The starting design is a 93-residue minibinder that rests three helices and a connecting loop against a lipocalin-like domain-containing protein from Janthinobacterium.

Target sequence: MKKLLLGALAACCSLHASAAPVEDFIGTWKLERTTVPNYVVIKQEGERLVALRYTRNVLTNKITEPRFPASYAHGDVTIAAGETVIEARSVNDVATVTMLAEAYKKISSSTAAPTS

Starting design: MSKEELAKRFKERYGITNDVLYQFKRIVQNPEKIREMIKNFISITSKHDGWSLDKAVKVLREMLGFYKEQGDVSDENIKEFLKNLEEVKKELQ

Backbone model:
């Protein structure tokens, strides 16, 4: 893999899109304007990431707190969520989280279970 | 109107997410839990948002209609759903 000469080109290269750091993904992400509160939490557990969903399922009346393995590489968090499509990606150097094309807003860097 | 635009209206009007719409389709296509789903939806929307029975029933019909328009649910799925919806509506009146 070819290494860029970062020191000499820093001013020029500052305008090019780069990956959001993993820390930008870590925290609590909320989907706004929903019938019930709906969160995705991404957190670090040792060398690995975990994605957790916190929501009440309005169709089953169960609180859904499934836990998915995740990993970070080059601005993307790959989440092993099966049929539930959760995408955690860098878009123009900004961390984004979407589920089934609905964008979540990062509301905190805390990874504690949301209380709402 | 496109599928995406129609789905967006559920969120805007009712706070219903794409995940809820997707799970609704799965239950209608595999109908073991249709009755339970209808009861839960009515109960939760009443408790959380103050929806009347009539409003909850209307929205359930709108979600079914969305998937009927897409061709994602069979005539048998539709018949079974509507049968259960009428039965639950009668029980709760």
């Amino acid at each position: 893999m070819k290494k860029l000469l970062l020191g000499a080109l820093a001013a020029c290269c500052s305008l090019h899109a780069s990956a959001a750091p993993v820390e930008d993904f870590i925290g609590t992400w909320k989907l706004e304007r929903t019938t019930v509160p709906n969160y995705v939490v991404i957190k670090q557990e040792g060398e690995r990431l975990v994605a957790l969903r916190y929501t009440r399922n309005v169709l089953t009346n169960k609180i859904t707190e499934p836990r998915f393995p995740a990993s970070y590489a080059h601005g993307d968090v790959t989440i092993a969520a099966g049929e539930t499509v959760i995408e955690a990606r860098s878009v123009n150097d900004v961390a984004t989280v979407t589920m089934l094309a609905e964008a979540y807003k990062k509301i905190s860097s805390s990874t504690a279970a949301p209380t709402s | 109107m496109s599928k995406e635009e129609l789905a967006k209206r559920f969120k805007e009007r009712y706070g219903i997410t794409n995940d809820v719409l997707y799970q609704f389709k799965r239950i209608v296509q595999n109908p073991e839990k249709i009755r339970e789903m209808i009861k839960n939806f009515i109960s939760i929307t009443s408790k959380h948002d103050g929806w009347s029975l009539d409003k909850a029933v209307k929205v359930l019909r709108e979600m079914l209609g969305f998937y009927k328009e897409q061709g994602d649910v069979s005539d048998e799925n539709i018949k079974e759903f509507l049968k259960n919806l009428e039965e639950v509506k009668k029980e709760l009146q």

Binder helix 1 and the loop after it run along target L31 to T35. Helix 2 reaches target R53, E83 and the stretch from M99 to E102, and together with helix 3 it lies against the target loop from R56 to N61, which carries the hydrophobic pair V58 and L59. All structures and binding changes here are computed predictions, not measurements. Each variant makes one or two swaps in the working design, meaning the best binder so far.

## Variant 1: positions 22 and 48

This variant combines Y to H at position 22 with H to R at position 48, and its predicted binding is weaker than that of the starting design. Originally, binder Y22 hydrogen-bonds to target E83 and binder H48 rests on target V36. The variant cannot be placed reliably on the target, so its contacts are unknown and neither swap can be singled out.

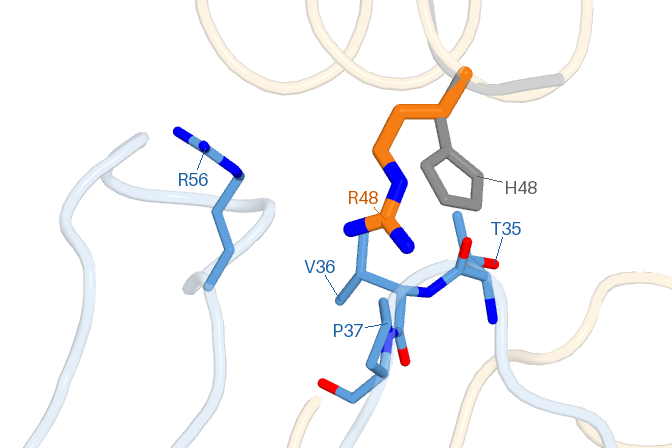
H to R at position 48, overlaid on the earlier pose near target V36 and R56, with the old side chain gray, the new one orange and target residues blue. Each close-up shows one of several predicted models, with close polar atoms joined by dashes; a bond that most other predictions lack is treated as absent in the text.

## Variant 2: position 44

With I to A at position 44, the binder is predicted to hold the target less firmly. I44, on helix 3, lies against target R56, V58 and N61. The variant's placement is uncertain, but alanine is probably too small to cover that patch.

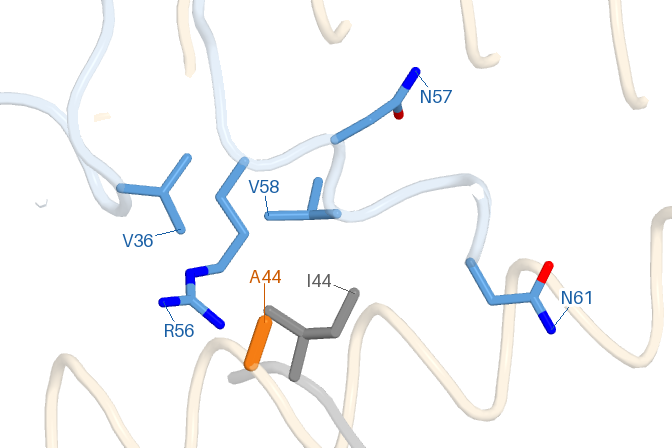
I to A at position 44, with target R56, V58 and N61.

## Variant 3: positions 11 and 17

Swapping K to M at position 11 and T to D at position 17 reduces predicted affinity. Binder K11, on helix 1, leans on target L31 and hydrogen-bonds to the backbone of E32, while T17 in the binder loop meets target T34. No dependable complex emerges. Methionine has no amine to donate a hydrogen bond, though either swap could be responsible.

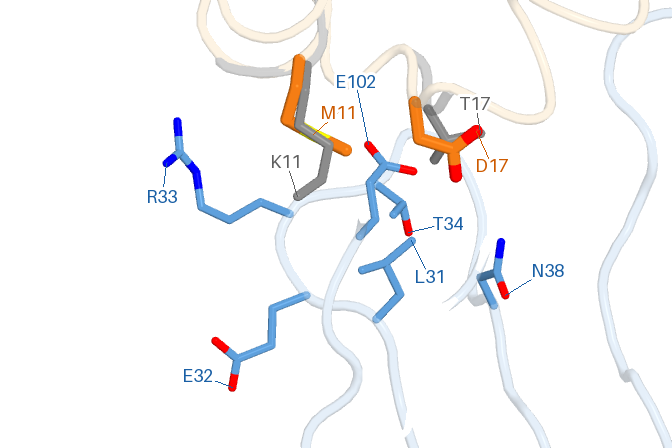
K to M at position 11 and T to D at position 17, overlaid on the earlier pose near target L31, E32 and T34.

## Variant 4: position 41

For binding to the target, F to I at position 41 is predicted to be detrimental. F41, on helix 3, only grazes target V58 and L59, and the variant has no trustworthy bound structure, so the contacts do not explain the loss.

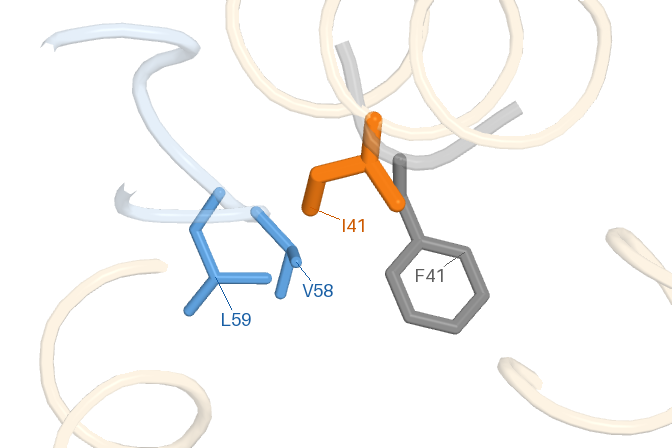
F to I at position 41, overlaid on the earlier pose beside target V58 and L59.

## Variant 5: position 40

Here the swap is N to M at position 40, and modelled binding is weaker than that of the working design. Binder N40 sits against target L59, T60 and N61 and hydrogen-bonds to the backbone of the first two. The new arrangement is unresolved, but losing the amide that makes those bonds is a plausible cause.

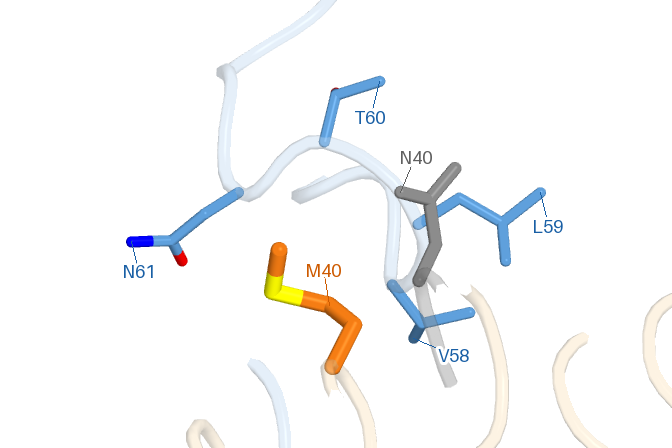
N to M at position 40, with target L59, T60 and N61.

## Variant 6: position 11

With K to H at position 11, the binder is expected to grip the target less firmly. Where the histidine sits is unclear. Being shorter than lysine and mostly uncharged, it may fail to reproduce the contacts with target L31 and the E32 backbone. The starting design remains the working design.

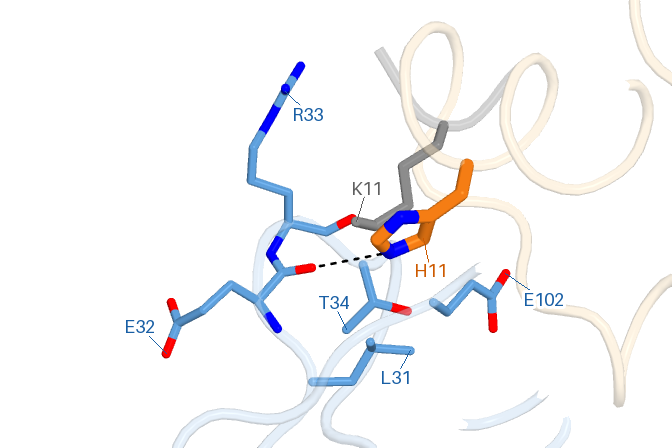
K to H at position 11, with target L31 and E32.

## Variant 7: position 19

The D to E swap at position 19 greatly enhances predicted affinity. D19, on helix 2, forms a salt bridge with target R53 and touches M99 and L100; E19 keeps only the bridge. Elsewhere, binder F41 settles onto target L59, and binder Y22 loses its hydrogen bond to target E83.

Glutamate carries the same charge one carbon farther out, which may let it meet R53 while the helices seat more comfortably, though the contacts alone do not account for so large a gain. E19 is carried forward.

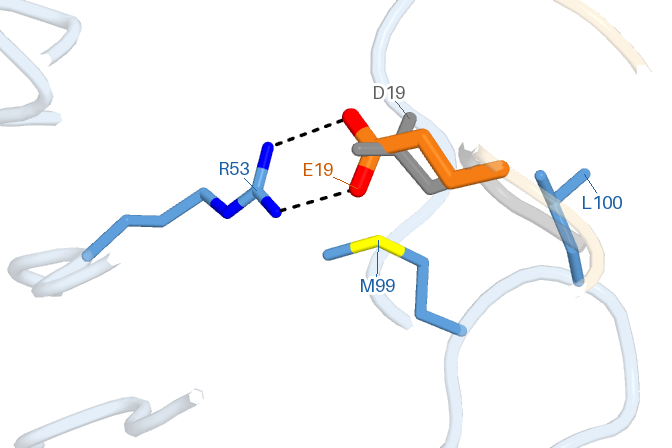
D to E at position 19, with target R53, M99 and L100.

## Variant 8: position 11

For predicted binding, K to Y at position 11 is highly detrimental. In the new working design K11 still touches target L31 and bonds to the E32 backbone, whereas the variant finds no clear placement. A bulky, rigid ring seems a poor substitute for a flexible chain ending in an amine.

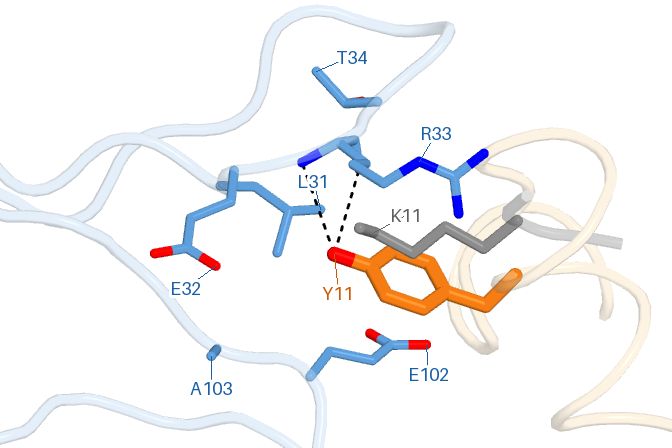
K to Y at position 11, with target L31, E32 and E102.

## Variant 9: position 19

This variant carries E to Q at position 19, and its computed binding is far weaker than that of the working design. The salt bridge to target R53 gives way to hydrogen bonds with target N38, R53 and Y104, plus contact with M99. Glutamine is nearly the same shape as glutamate but neutral, which suggests that the charge is worth more here than the added hydrogen bonds.

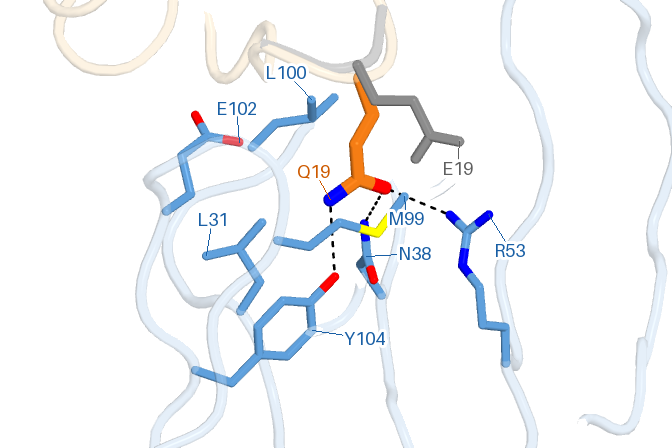
E to Q at position 19, with target N38, R53, M99 and Y104.

## Variant 10: positions 19 and 41

With E to S at position 19 and F to I at position 41, the binder is predicted to hold the target much less firmly. In the working design, E19 pairs with target R53, while F41 lies on target V58 and L59 and shares a backbone-to-backbone hydrogen bond with V58. The variant yields no reliable complex. Losing the charge and losing the ring may both hurt, but their effects cannot be separated.

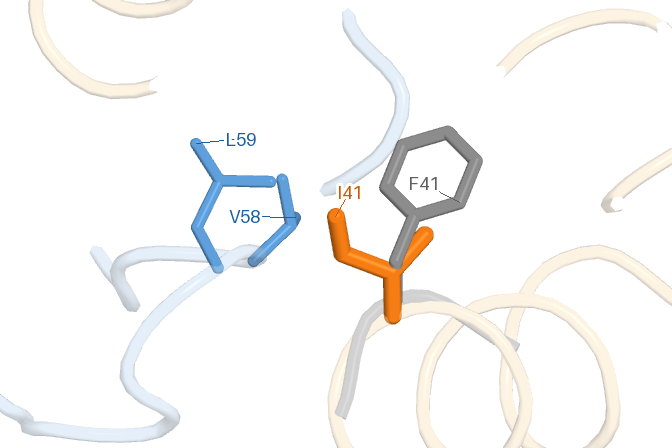
F to I at position 41, overlaid on the earlier pose next to target V58 and L59.

## Variant 11: positions 23 and 49

Swapping Q to V at position 23 and D to A at position 49 enhances predicted affinity. By this stage binder Q23 only brushes target N57 and L59, whereas V23 packs against L59. Binder position 49 makes marginal contact with target T35 both before and after. A nonpolar neighbour for the leucine is a reasonable explanation, but neither swap is tested alone. Both enter the working design.

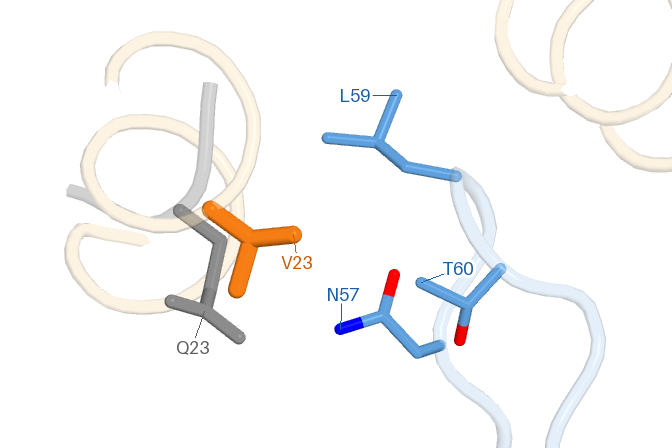
Q to V at position 23, with target N57, L59 and T60.

## Variant 12: position 19

For binding by the updated design, E to Q at position 19 is predicted to be strongly detrimental. Binder Q19 keeps the contact that E19 now makes with target M99 and hydrogen-bonds to target N38 and Y104, but the R53 salt bridge is gone. Binder T17 also gains contact with target L31. Again, neutral contacts appear unable to replace the charge pair.

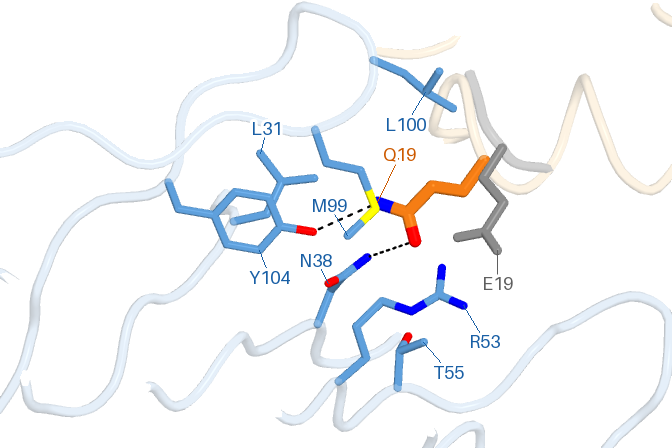
E to Q at position 19, among target N38, R53, M99 and Y104.

## Variant 13: position 18

The swap assessed here is N to G at position 18, and predicted binding falls far below that of the working design. Binder N18 hydrogen-bonds to the backbone of target L100, rests against target E102 and bonds to it through its own backbone. The variant's position is uncertain. Glycine removes the side chain, and its flexibility may also loosen the start of helix 2.

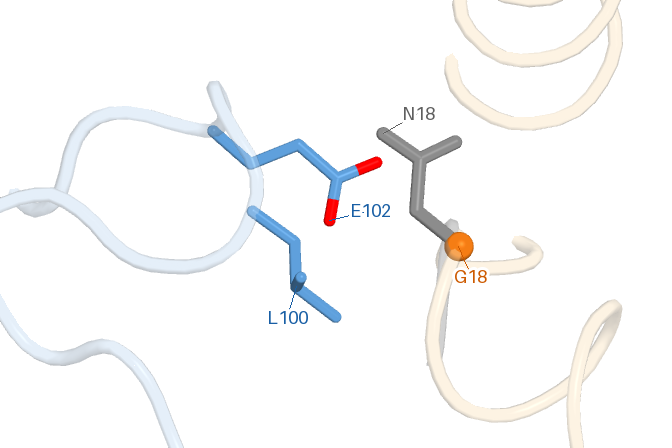
N to G at position 18, overlaid on the earlier pose near target L100 and E102.

## Variant 14: position 19

With E to V at position 19, the modelled hold on the target is much weaker. Binder E19 bridges to target R53 and touches M99, while no credible arrangement is found for valine. A short nonpolar side chain cannot pair with arginine, so the result fits a need for negative charge here.

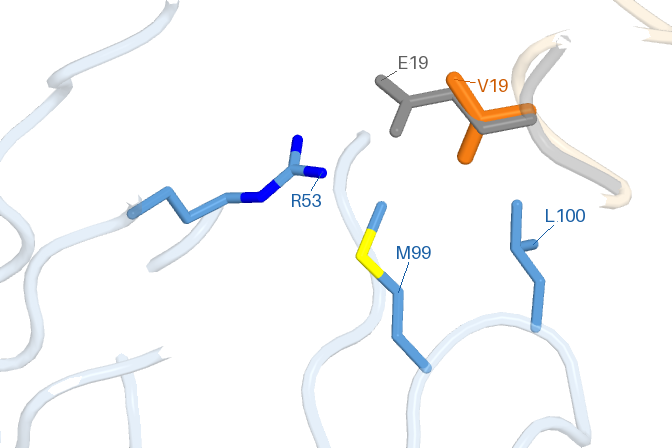
E to V at position 19, overlaid on the earlier pose near target R53, M99 and L100.

## Variant 15: position 41

The F to Y swap at position 41 is roughly neutral for predicted affinity. Binder Y41 still covers target V58 and L59, although the backbone hydrogen bond to V58 is lost, and the backbones of binder Y14 and G15 gain bonds to target T35. Given the earlier result with isoleucine, the aromatic ring may be what matters. The working design keeps F41.

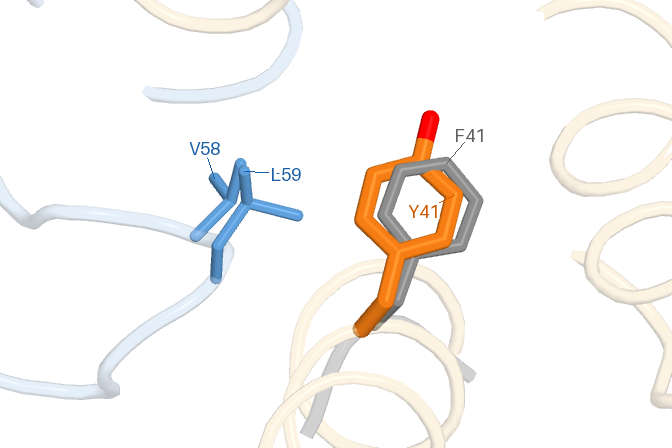
F to Y at position 41, with target V58 and L59.

## Variant 16: positions 16 and 37

For computed binding, I to Y at position 16 together with M to I at position 37 is very detrimental. I16, in the binder loop, only skims target T35 and E102, while M37 on helix 3 presses against target L59. The variant cannot be positioned with confidence. Crowding by tyrosine and a poorer fit of branched isoleucine against L59 are both possible causes.

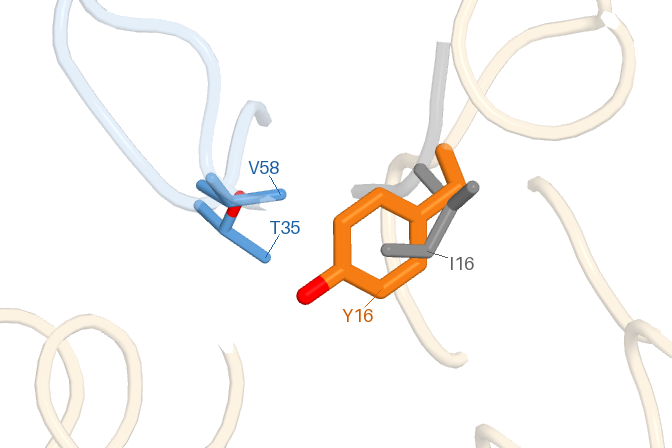
I to Y at position 16, overlaid on the earlier pose with target T35 and V58.

## Variant 17: position 48

This variant has H to E at position 48, and its predicted binding is stronger than that of the working design. Like the histidine, binder E48 rests on target V36, and it adds a salt bridge to target R56. The gain probably comes from giving that arginine an acidic partner without sacrificing the packing. E48 is carried forward.

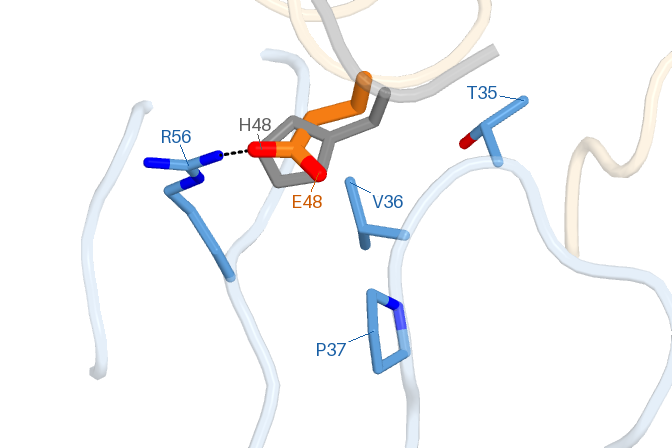
H to E at position 48, with target V36 and R56.

## Variant 18: positions 11 and 24

With K to D at position 11 and F to M at position 24, the binder is expected to hold the target far less firmly. Beforehand, binder K11 engages target L31 and the E32 backbone, and F24 on helix 2 has only glancing contact with target L59. The new contacts cannot be determined. A short acid near target E32 may be unfavorable, but a contribution from position 24 cannot be excluded.

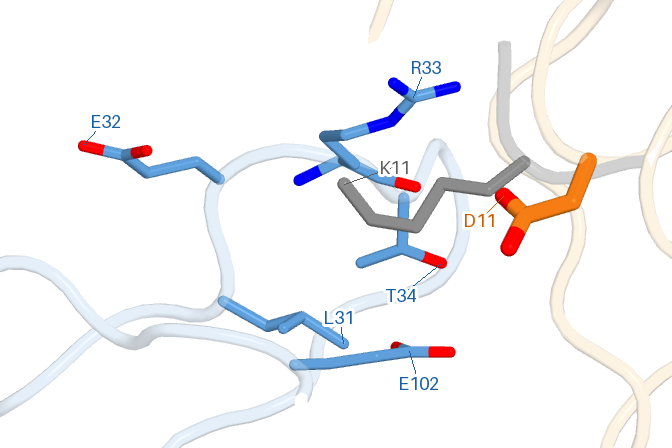
K to D at position 11, with target L31, E32 and E102.

## The resulting design

The best design overall is variant 17: MSKEELAKRFKERYGITNEVLYVFKRIVQNPEKIREMIKNFISITSKEAGWSLDKAVKVLREMLGFYKEQGDVSDENIKEFLKNLEEVKKELQ

It differs from the start by D to E at position 19, Q to V at position 23, H to E at position 48 and D to A at position 49. Its predicted binding is far stronger than that of the starting design, and its interface is modelled with confidence.

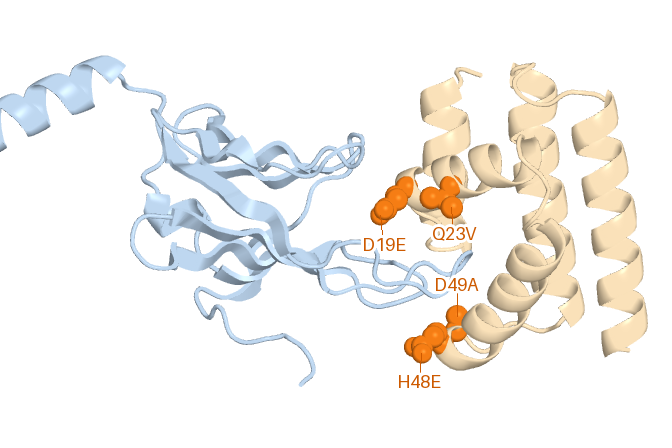
The whole final complex, with the target pale blue, the binder pale orange and the side chains that differ from the start as orange spheres.

## What this target wants from a binder

The predictions favor acidic partners for two target arginines. Binder position 19 faces R53, where glutamate does much better than the shorter aspartate or the uncharged glutamine and valine. A second glutamate, at position 48, pairs with target R56 while resting on V36.

They also favor nonpolar cover for target V58 and L59, supplied by binder V20, V23, M37, F41 and I44. Position 41 accepts phenylalanine or tyrosine, and position 44 prefers isoleucine to alanine. The benefit of V23 is seen only in combination with A49.

Around this patch, the predictions favor keeping the polar side chains that bond to the target's backbone: binder K11 to target E32, binder N18 to target L100 and binder N40 to target L59. The changes to avoid, on this computed evidence, are replacing those anchors, removing the charge at position 19, giving up the ring at position 41 and shrinking the side chain at position 44.